# An antibody Fv against ribose 5-phosphate isomerase

The starting design is an antibody Fv whose heavy CDR-H3 loop lies against helices of a Clostridium ribose 5-phosphate isomerase, possibly a single domain of it. The light chain sits alongside, on a neighboring loop and helix.

Target: MFIKNDYEKIIEAICAIKGIREEELVKILEDKNCRYLMFFLMKKYNCLDVNRLNEDFYIKNKRIVTYGIKKAEEKLLINRDFRAMYFKTQKIIEQMK

Starting design: VH: EVQLQQSGAELVRAGSSVKMSCKASGYTFTDYPINWVKQRPGQGLEWIGYIYPENGETKYNEKFKGKTTLTVDKSSSTAYMQLRSLTSEDSAVYFCARGGRRLQPYRFRYWGQGTTLTVSS VL: DIQMTQTTSSLSASLGDRVTISCRASQDISKLLNWYQQKPDGTVKLLIYYTYILQSGVPSRFSGSGSGTDYSLTISNLEQEDIATYFCQQYYSYPWTFGGGTKLEIK

Structure prediction before any mutation:
């Protein structure tokens, strides 16, 4: 039995919200809002791991991550749909064991 | 550097059992699953199953479930595959391969050199 | 089980050519497909995962594409070291299955 850490919970929650199978997790990168939300939540939950992001998603450049976090912060202020997605995702993360 | 060192070639009689090994180095052994893959001469590859060293959890291709047992020894960073009730159909090269971390076990980035098994009747 | 078919078992091409290797799944596998290279000495490495993502350390002359049931691996500017057998692998459902392989030779 695996105990999932916050990094893994965030990815699974985003997949659940977007109807992405766990095996299709790379699709998170194909949707910019999913990508921004993923990075933001990883920062929020203090589980941002650049080595693991490179391994799982082939993200080598830290600037991609910091840019995505900045975009998420902006969208949380001005975009109603993005805020709704954030809160729905966060609720799912907190319901995970 | 990541390496998977497999045990040497085996020549065994039909009806017996064999246990081959896959010793891992260059990474944290418990973080990644070890997959096993069969290749018969002139044929493609067949996925046998995987094992997670952290907790010993296994997943088998149903075709191999009665044939094989996957185990690990965490202290030596070694994975093992036992094949039982050997027949000529079991003659093949067997690879171990490291999958991706917990989320991507299907991603066989690093492979051992293979162990050749010959089953004589 | 999902069957993976590589109809071309052997392929000859010249150095510098562009070569395309095909792989077809017996059902839609939603791009959940990897490509592997097996050299003549038997060593195997991952080239591409999730249809098109190049594994770190793999030359950029390799690329992948496809969707649904039809997938391909393309090698541009073929080099001597590309002599190998190429296998596709689906991971859409258990058991994970491989294509029969396509052996690439340089003439």
């Amino acid at each position: 039995m695996f105990i999932k850490n916050d990094y893994e919970k965030i990815i699974e929650a985003i997949c659940a919200i977007k109807g992405i199978r766990e095996e299709e997790l790379v699709k998170i990168l194909e949707d910019k809002n999913c990508r921004y939300l993923m990075f933001f939540l990883m920062k929020k939950y203090n589980c941002l791991d650049v080595n693991r992001l490179n391994e799982d998603f082939y993200i080598k450049n830290k600037r991609i991550v910091t840019y995505g976090i900045k975009k998420a912060e902006e969208k949380l202020l001005i975009n109603r749909d993005f805020r709704a997605m954030y809160f729905k995702t966060q609720k799912i993360i907190e319901q995970m064991k | 550097e990541v390496q998977l060192q497999q045990s040497g070639a085996e020549l065994v009689r039909a009806g017996s059992s064999v246990k081959m090994s896959c010793k891992a180095s260059g990474y944290t052994f418990t973080d990644y699953p070890i997959n096993w893959v069969k290749q018969r001469p002139g044929q493609g590859l067949e996925w046998i199953g995987y094992i997670y060293p952290e907790n010993g959890e296994t997943k088998y291709n149903e075709k191999f479930k009665g044939k094989t047992t996957l185990t690990v020894d965490k202290s030596s960073s070694t994975a093992y595959m036992q094949l039982r009730s050997l027949t000529s159909e079991d003659s093949a090269v067997y690879f171990c391969a490291r999958g991706g971390r917990r989320l991507q076990p299907y991603r066989f980035r690093y492979w051992g050199q293979g162990t050749t098994l010959t089953v004589s009747s | 089980d999902i069957q993976m078919t590589q109809t071309t078992s052997s392929l000859s091409a010249s150095l510098g050519d562009r070569v395309t290797i095909s792989c077809r799944a017996s059902q839609d596998i939603s791009k959940l497909l990897n490509w592997y290279q097996q050299k003549p000495d038997g060593t195997v490495k991952l080239l591409i995962y999730y249809t098109y993502i190049l594994q770190s350390g793999v030359p950029s002359r390799f690329s992948g594409s496809g969707s649904g049931t039809d997938y391909s691996l393309t090698i541009s500017n073929l080099e001597q070291e590309d002599i190998a057998t190429y296998f596709c692998q689906q991971y859409y459902s258990y058991p994970w299955t491989f294509g029969g392989g396509t052996k690439l030779e340089i003439k």

Numbering runs sequentially along each chain. Every structure and binding outcome here is computed, not measured. Each variant is built on and compared with the working design, the best so far.

## CDR-H3 and its neighbors

Which way does affinity move with heavy R101F and light L54W? Prediction: upward, and this becomes the working design. Heavy R101 forms a salt bridge with target E55 but sits near the like-charged target R52. Phenylalanine instead packs against target Y7, E8, I11, L25 and D56. Light 54 only grazes target Y58 either way, so the heavy mutation is the likelier cause.

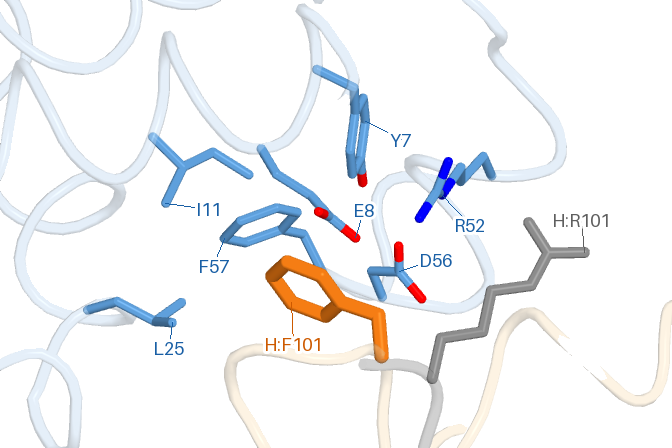
Heavy R101F near target Y7, I11, L25 and R52, with the old side chain gray, the new one orange and target residues blue. These views use one predicted model apiece and draw its polar contacts as dashes; the text counts only contacts that most of the models share.

Do heavy N55Q, heavy R102P and light Y92E hurt binding? Prediction: yes, badly. Proline keeps contact with target E8 but loses the arginine's salt bridges to target E8 and E12, and may constrain the loop. Heavy 55 slips off target F2, while light E92 pairs with target R21. The blame cannot be assigned from this variant alone.

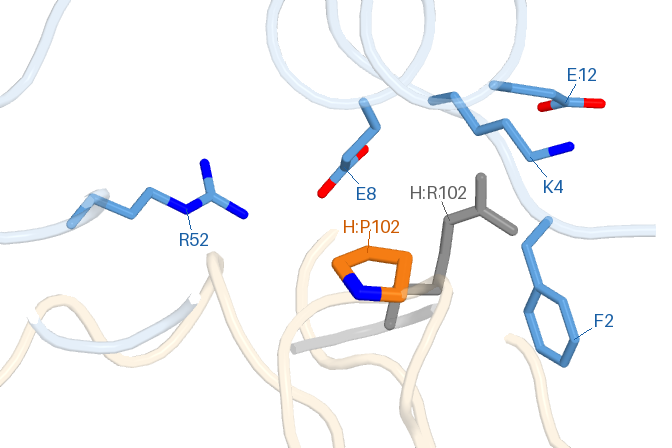
Heavy R102P near target F2, K4, E8 and E12.

Does the variant with heavy Y52L and light Y91S gain or lose affinity? Prediction: it loses affinity. The heavy tyrosine packs on target F2 and the light one on target E23. Their smaller replacements keep little of this contact, so either ring may matter.

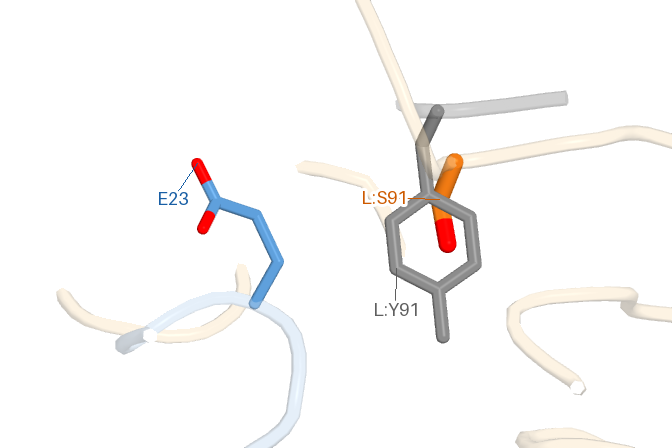
Light Y91S beside target E23.

Where does heavy L103P take affinity? Prediction: sharply downward. Leucine rests against target I11, E12 and L25, whereas the proline variant cannot be placed reliably. Lost nonpolar packing or an altered backbone could explain this.

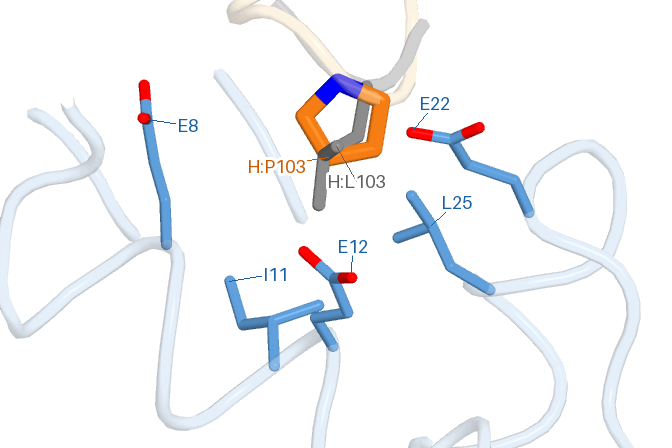
Heavy L103P near target E8, I11, E12 and L25.

## The rim of the interface

Does light Y92E on its own hurt binding? Prediction: no, it helps, and it is kept. Tyrosine packs against target R21 and hydrogen-bonds to it through the backbone. Glutamate forms a salt bridge, so charge pairing probably explains the gain. The earlier loss involving this mutation now points toward its heavy-chain companions.

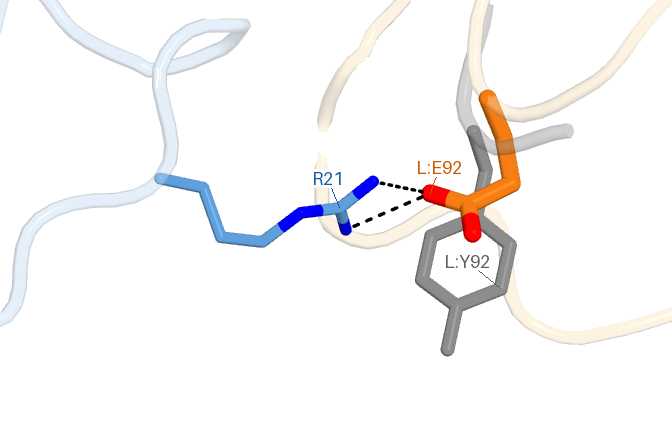
Light Y92E beside target R21.

Does heavy E57L gain or lose affinity? Prediction: it gains, and joins the working design. Glutamate lies against target F2, while leucine packs on target M1, plausibly a better match for this nonpolar chain end. Heavy D31 also picks up a salt bridge to target R52.

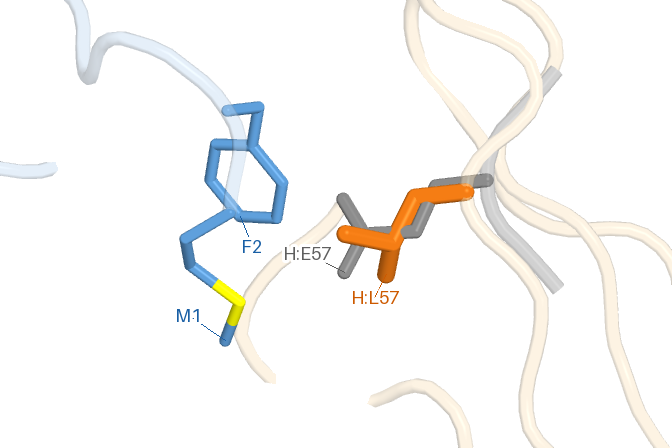
Heavy E57L near target M1 and F2.

Which way does affinity move with light Y49R? Prediction: it stays about level, and the mutation is not kept. This framework position trades packing on target V26 for hydrogen bonds to the backbone of target E55 and D56. Heavy-chain salt bridges to target R52 and E55 disappear, so gains and losses may cancel.

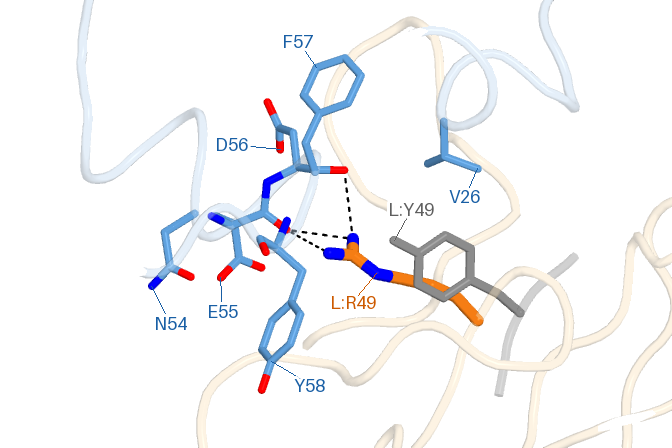
Light Y49R near target V26, E55 and D56.

## The heavy loops and the target helices

Do heavy E54D, heavy F101H and light S56M hurt binding? Prediction: yes, severely. Heavy 54 loses a marginal contact with target F2, and light 56 stays on target Y58. The largest change is at heavy 101, where histidine leaves target Y7, I11 and L25 to hydrogen-bond with target R52. That lost packing is the likeliest cause.

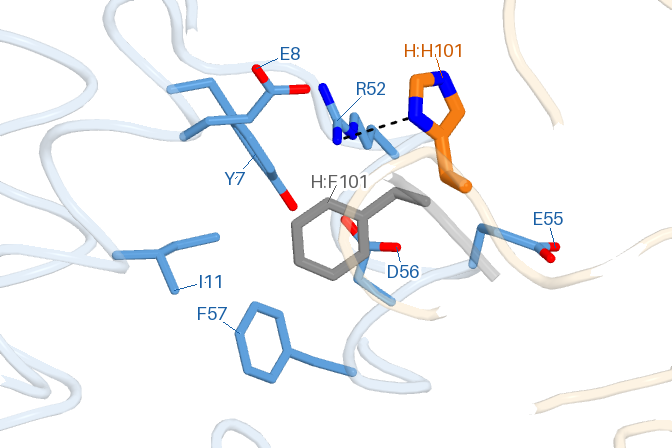
Heavy F101H near target Y7, I11 and R52.

Does combining heavy N55Q, R102G and Q104A gain or lose affinity? Prediction: it gains, and all are carried forward. Heavy Q55 keeps the hydrogen bond to the backbone of target M1 and adds one to that of target I3. Heavy G102 replaces a salt bridge to target E8 with a backbone hydrogen bond, and heavy A104 lets go of target L25. Heavy L57 and L103 now reach target F2. Smaller side chains may let the loop settle, though no mutation can be credited alone.

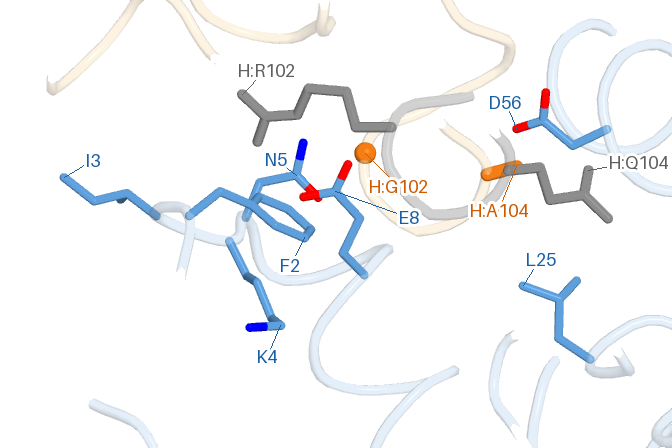
Heavy R102G and Q104A near target F2, E8, L25 and D56.

Where do heavy L103R, light S56Y and light Y91N take affinity? Prediction: far downward. The variant has no dependable placement. In the working design, heavy L103 nestles among target F2, I11, L25 and nearby glutamates, light S56 hydrogen-bonds to target E55, and light Y91 packs on target E23. Burying a charge at heavy 103 may be costly, but all these positions are suspects.

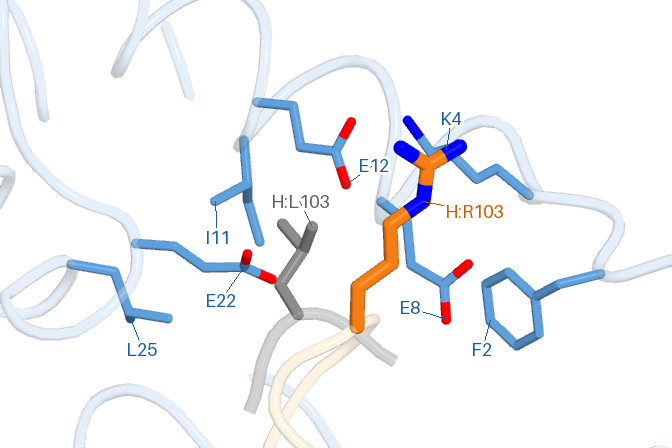
Heavy L103R near target F2, I11, E22 and L25.

## Around target E23 and V26

Do heavy Y106W and light L32I hurt binding? Prediction: yes, greatly. Heavy Y106 packs on target E23 and hydrogen-bonds to the backbone of target E22 and E23. Tryptophan, lacking the hydroxyl, merely brushes them. Light I32 keeps target E23 and adds E24, so the tyrosine looks like the more important loss.

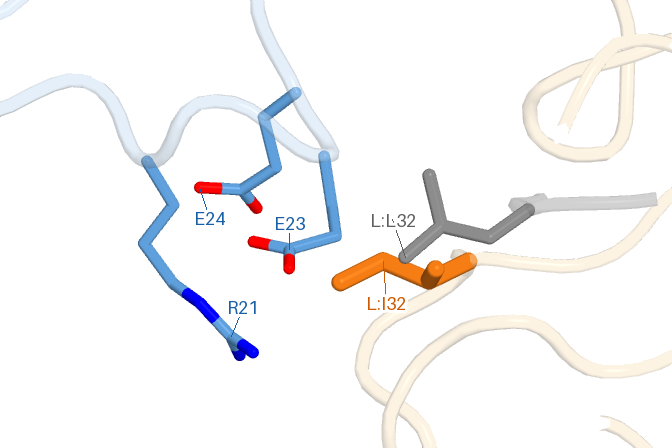
Light L32I near target R21, E23 and E24.

Does light Y50I gain or lose affinity? Prediction: it loses a great deal. Tyrosine packs on target V26, and with isoleucine the binding arrangement becomes uncertain. Nonpolar character alone seems insufficient, and the ring's shape or reach may matter.

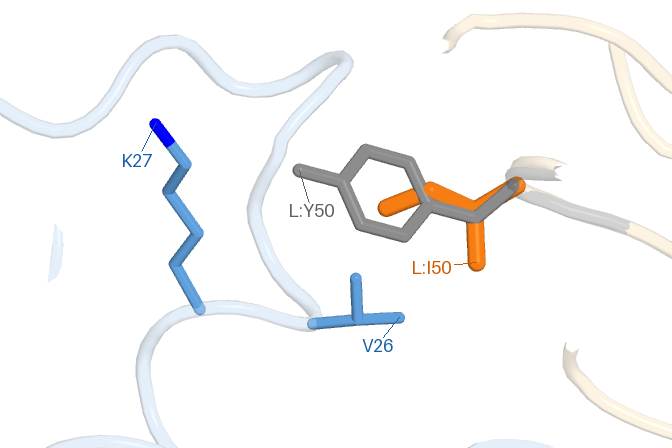
Light Y50I, overlaid on the working design's pose, near target V26 and K27.

## The central patch and its flanks

Which way does affinity move with heavy F101T, heavy L103N and light I53M? Prediction: steeply downward. Heavy T101 hydrogen-bonds to target D56 but abandons target Y7, I11 and L25. Heavy N103 hydrogen-bonds to target E8 and E22 but loses target F2 and L25. Light 53 comes away from target V26 and Y58. The new polar bonds apparently cannot repay the lost packing.

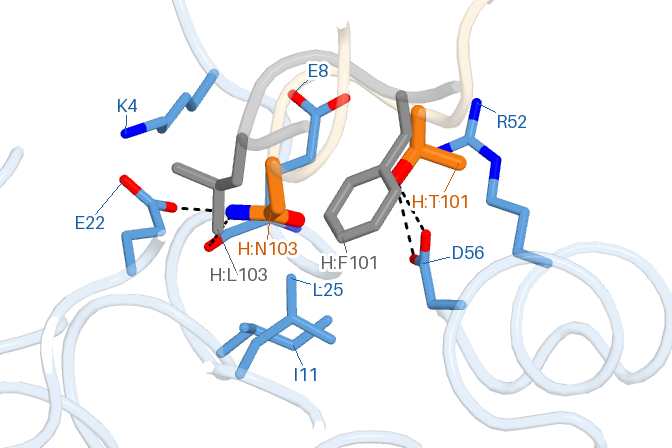
Heavy F101T and L103N near target E8, I11, L25 and D56.

Do heavy Y52H, heavy R107G and light E92L hurt binding? Prediction: yes, severely. No trustworthy pose emerges. The original residues supply, respectively, packing on target F2, a hydrogen bond to the backbone of target D56, and the salt bridge to target R21. Their contributions cannot be separated here.

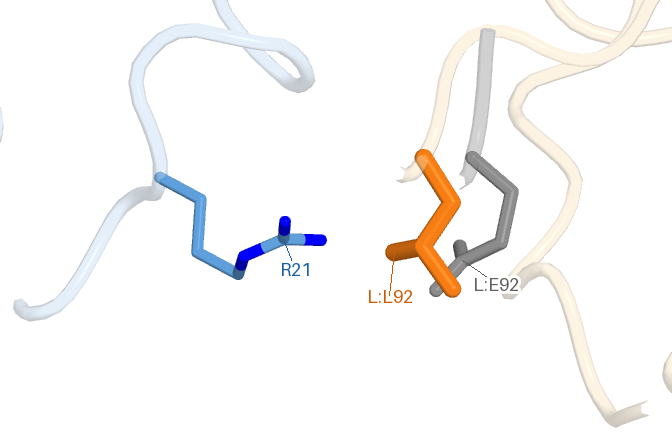
Light E92L beside target R21.

Does the variant with heavy Y52R and F101Y gain or lose affinity? Prediction: it loses heavily. Arginine still packs on target F2, as the tyrosine does. Heavy Y101 hydrogen-bonds to target N5 and R52 but leaves target I11 and L25. Its hydroxyl may draw the ring out of the nonpolar patch, though the arginine could also contribute.

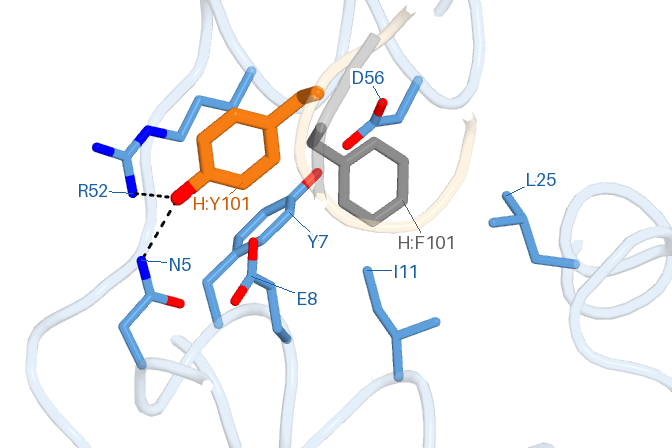
Heavy F101Y near target N5, I11, L25 and R52.

Where does light L32G take affinity? Prediction: far downward. Leucine packs on target E23, while the glycine variant has no reliable pose. Removing the side chain may leave a gap or loosen CDR-L1.

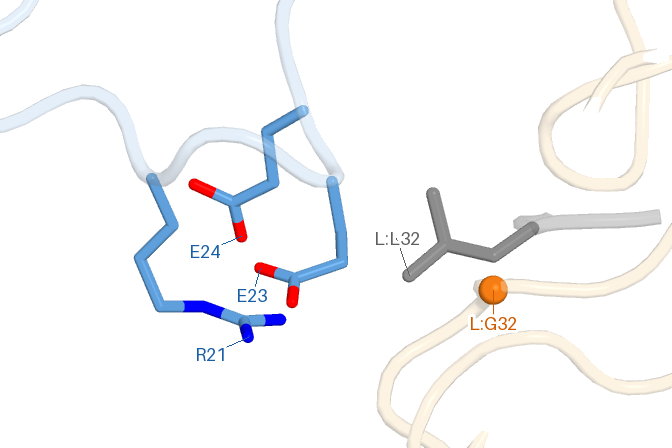
Light L32G near target R21, E23 and E24.

## What this target wants

The best design carries heavy N55Q, E57L, R101F, R102G and Q104A, with light L54W and Y92E. It is predicted to bind far better than the start, through a confidently modelled interface.

Final design: VH: EVQLQQSGAELVRAGSSVKMSCKASGYTFTDYPINWVKQRPGQGLEWIGYIYPEQGLTKYNEKFKGKTTLTVDKSSSTAYMQLRSLTSEDSAVYFCARGGFGLAPYRFRYWGQGTTLTVSS VL: DIQMTQTTSSLSASLGDRVTISCRASQDISKLLNWYQQKPDGTVKLLIYYTYIWQSGVPSRFSGSGSGTDYSLTISNLEQEDIATYFCQQYESYPWTFGGGTKLEIK

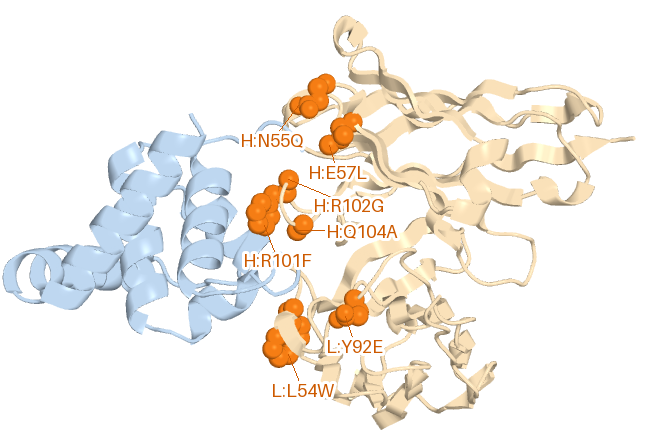
The final complex, with the target pale blue, the binder pale orange and the changed side chains as orange spheres.

The predictions favor a nonpolar center, with phenylalanine at heavy 101 and leucine at heavy 103 covering target I11 and L25, flanked by small residues at heavy 102 and 104. At the target's N-terminus, they favor heavy Y52 and L57 for packing and heavy Q55 for backbone hydrogen bonds.

Around target E23 and V26, they favor keeping the tyrosines at heavy 106, light 50 and light 91, plus a substantial aliphatic side chain at light 32. Glutamate at light 92 suits target R21. Support is clearest at light 32, 50 and 92 and heavy 57 and 103, which were each tested alone.

The predictions argue against proline at heavy 102 or 103, polar groups at heavy 101 or 103, and trading close packing for extra hydrogen bonds. Although this target surface is rich in charges, the modelled interface appears to rest on its nonpolar patches.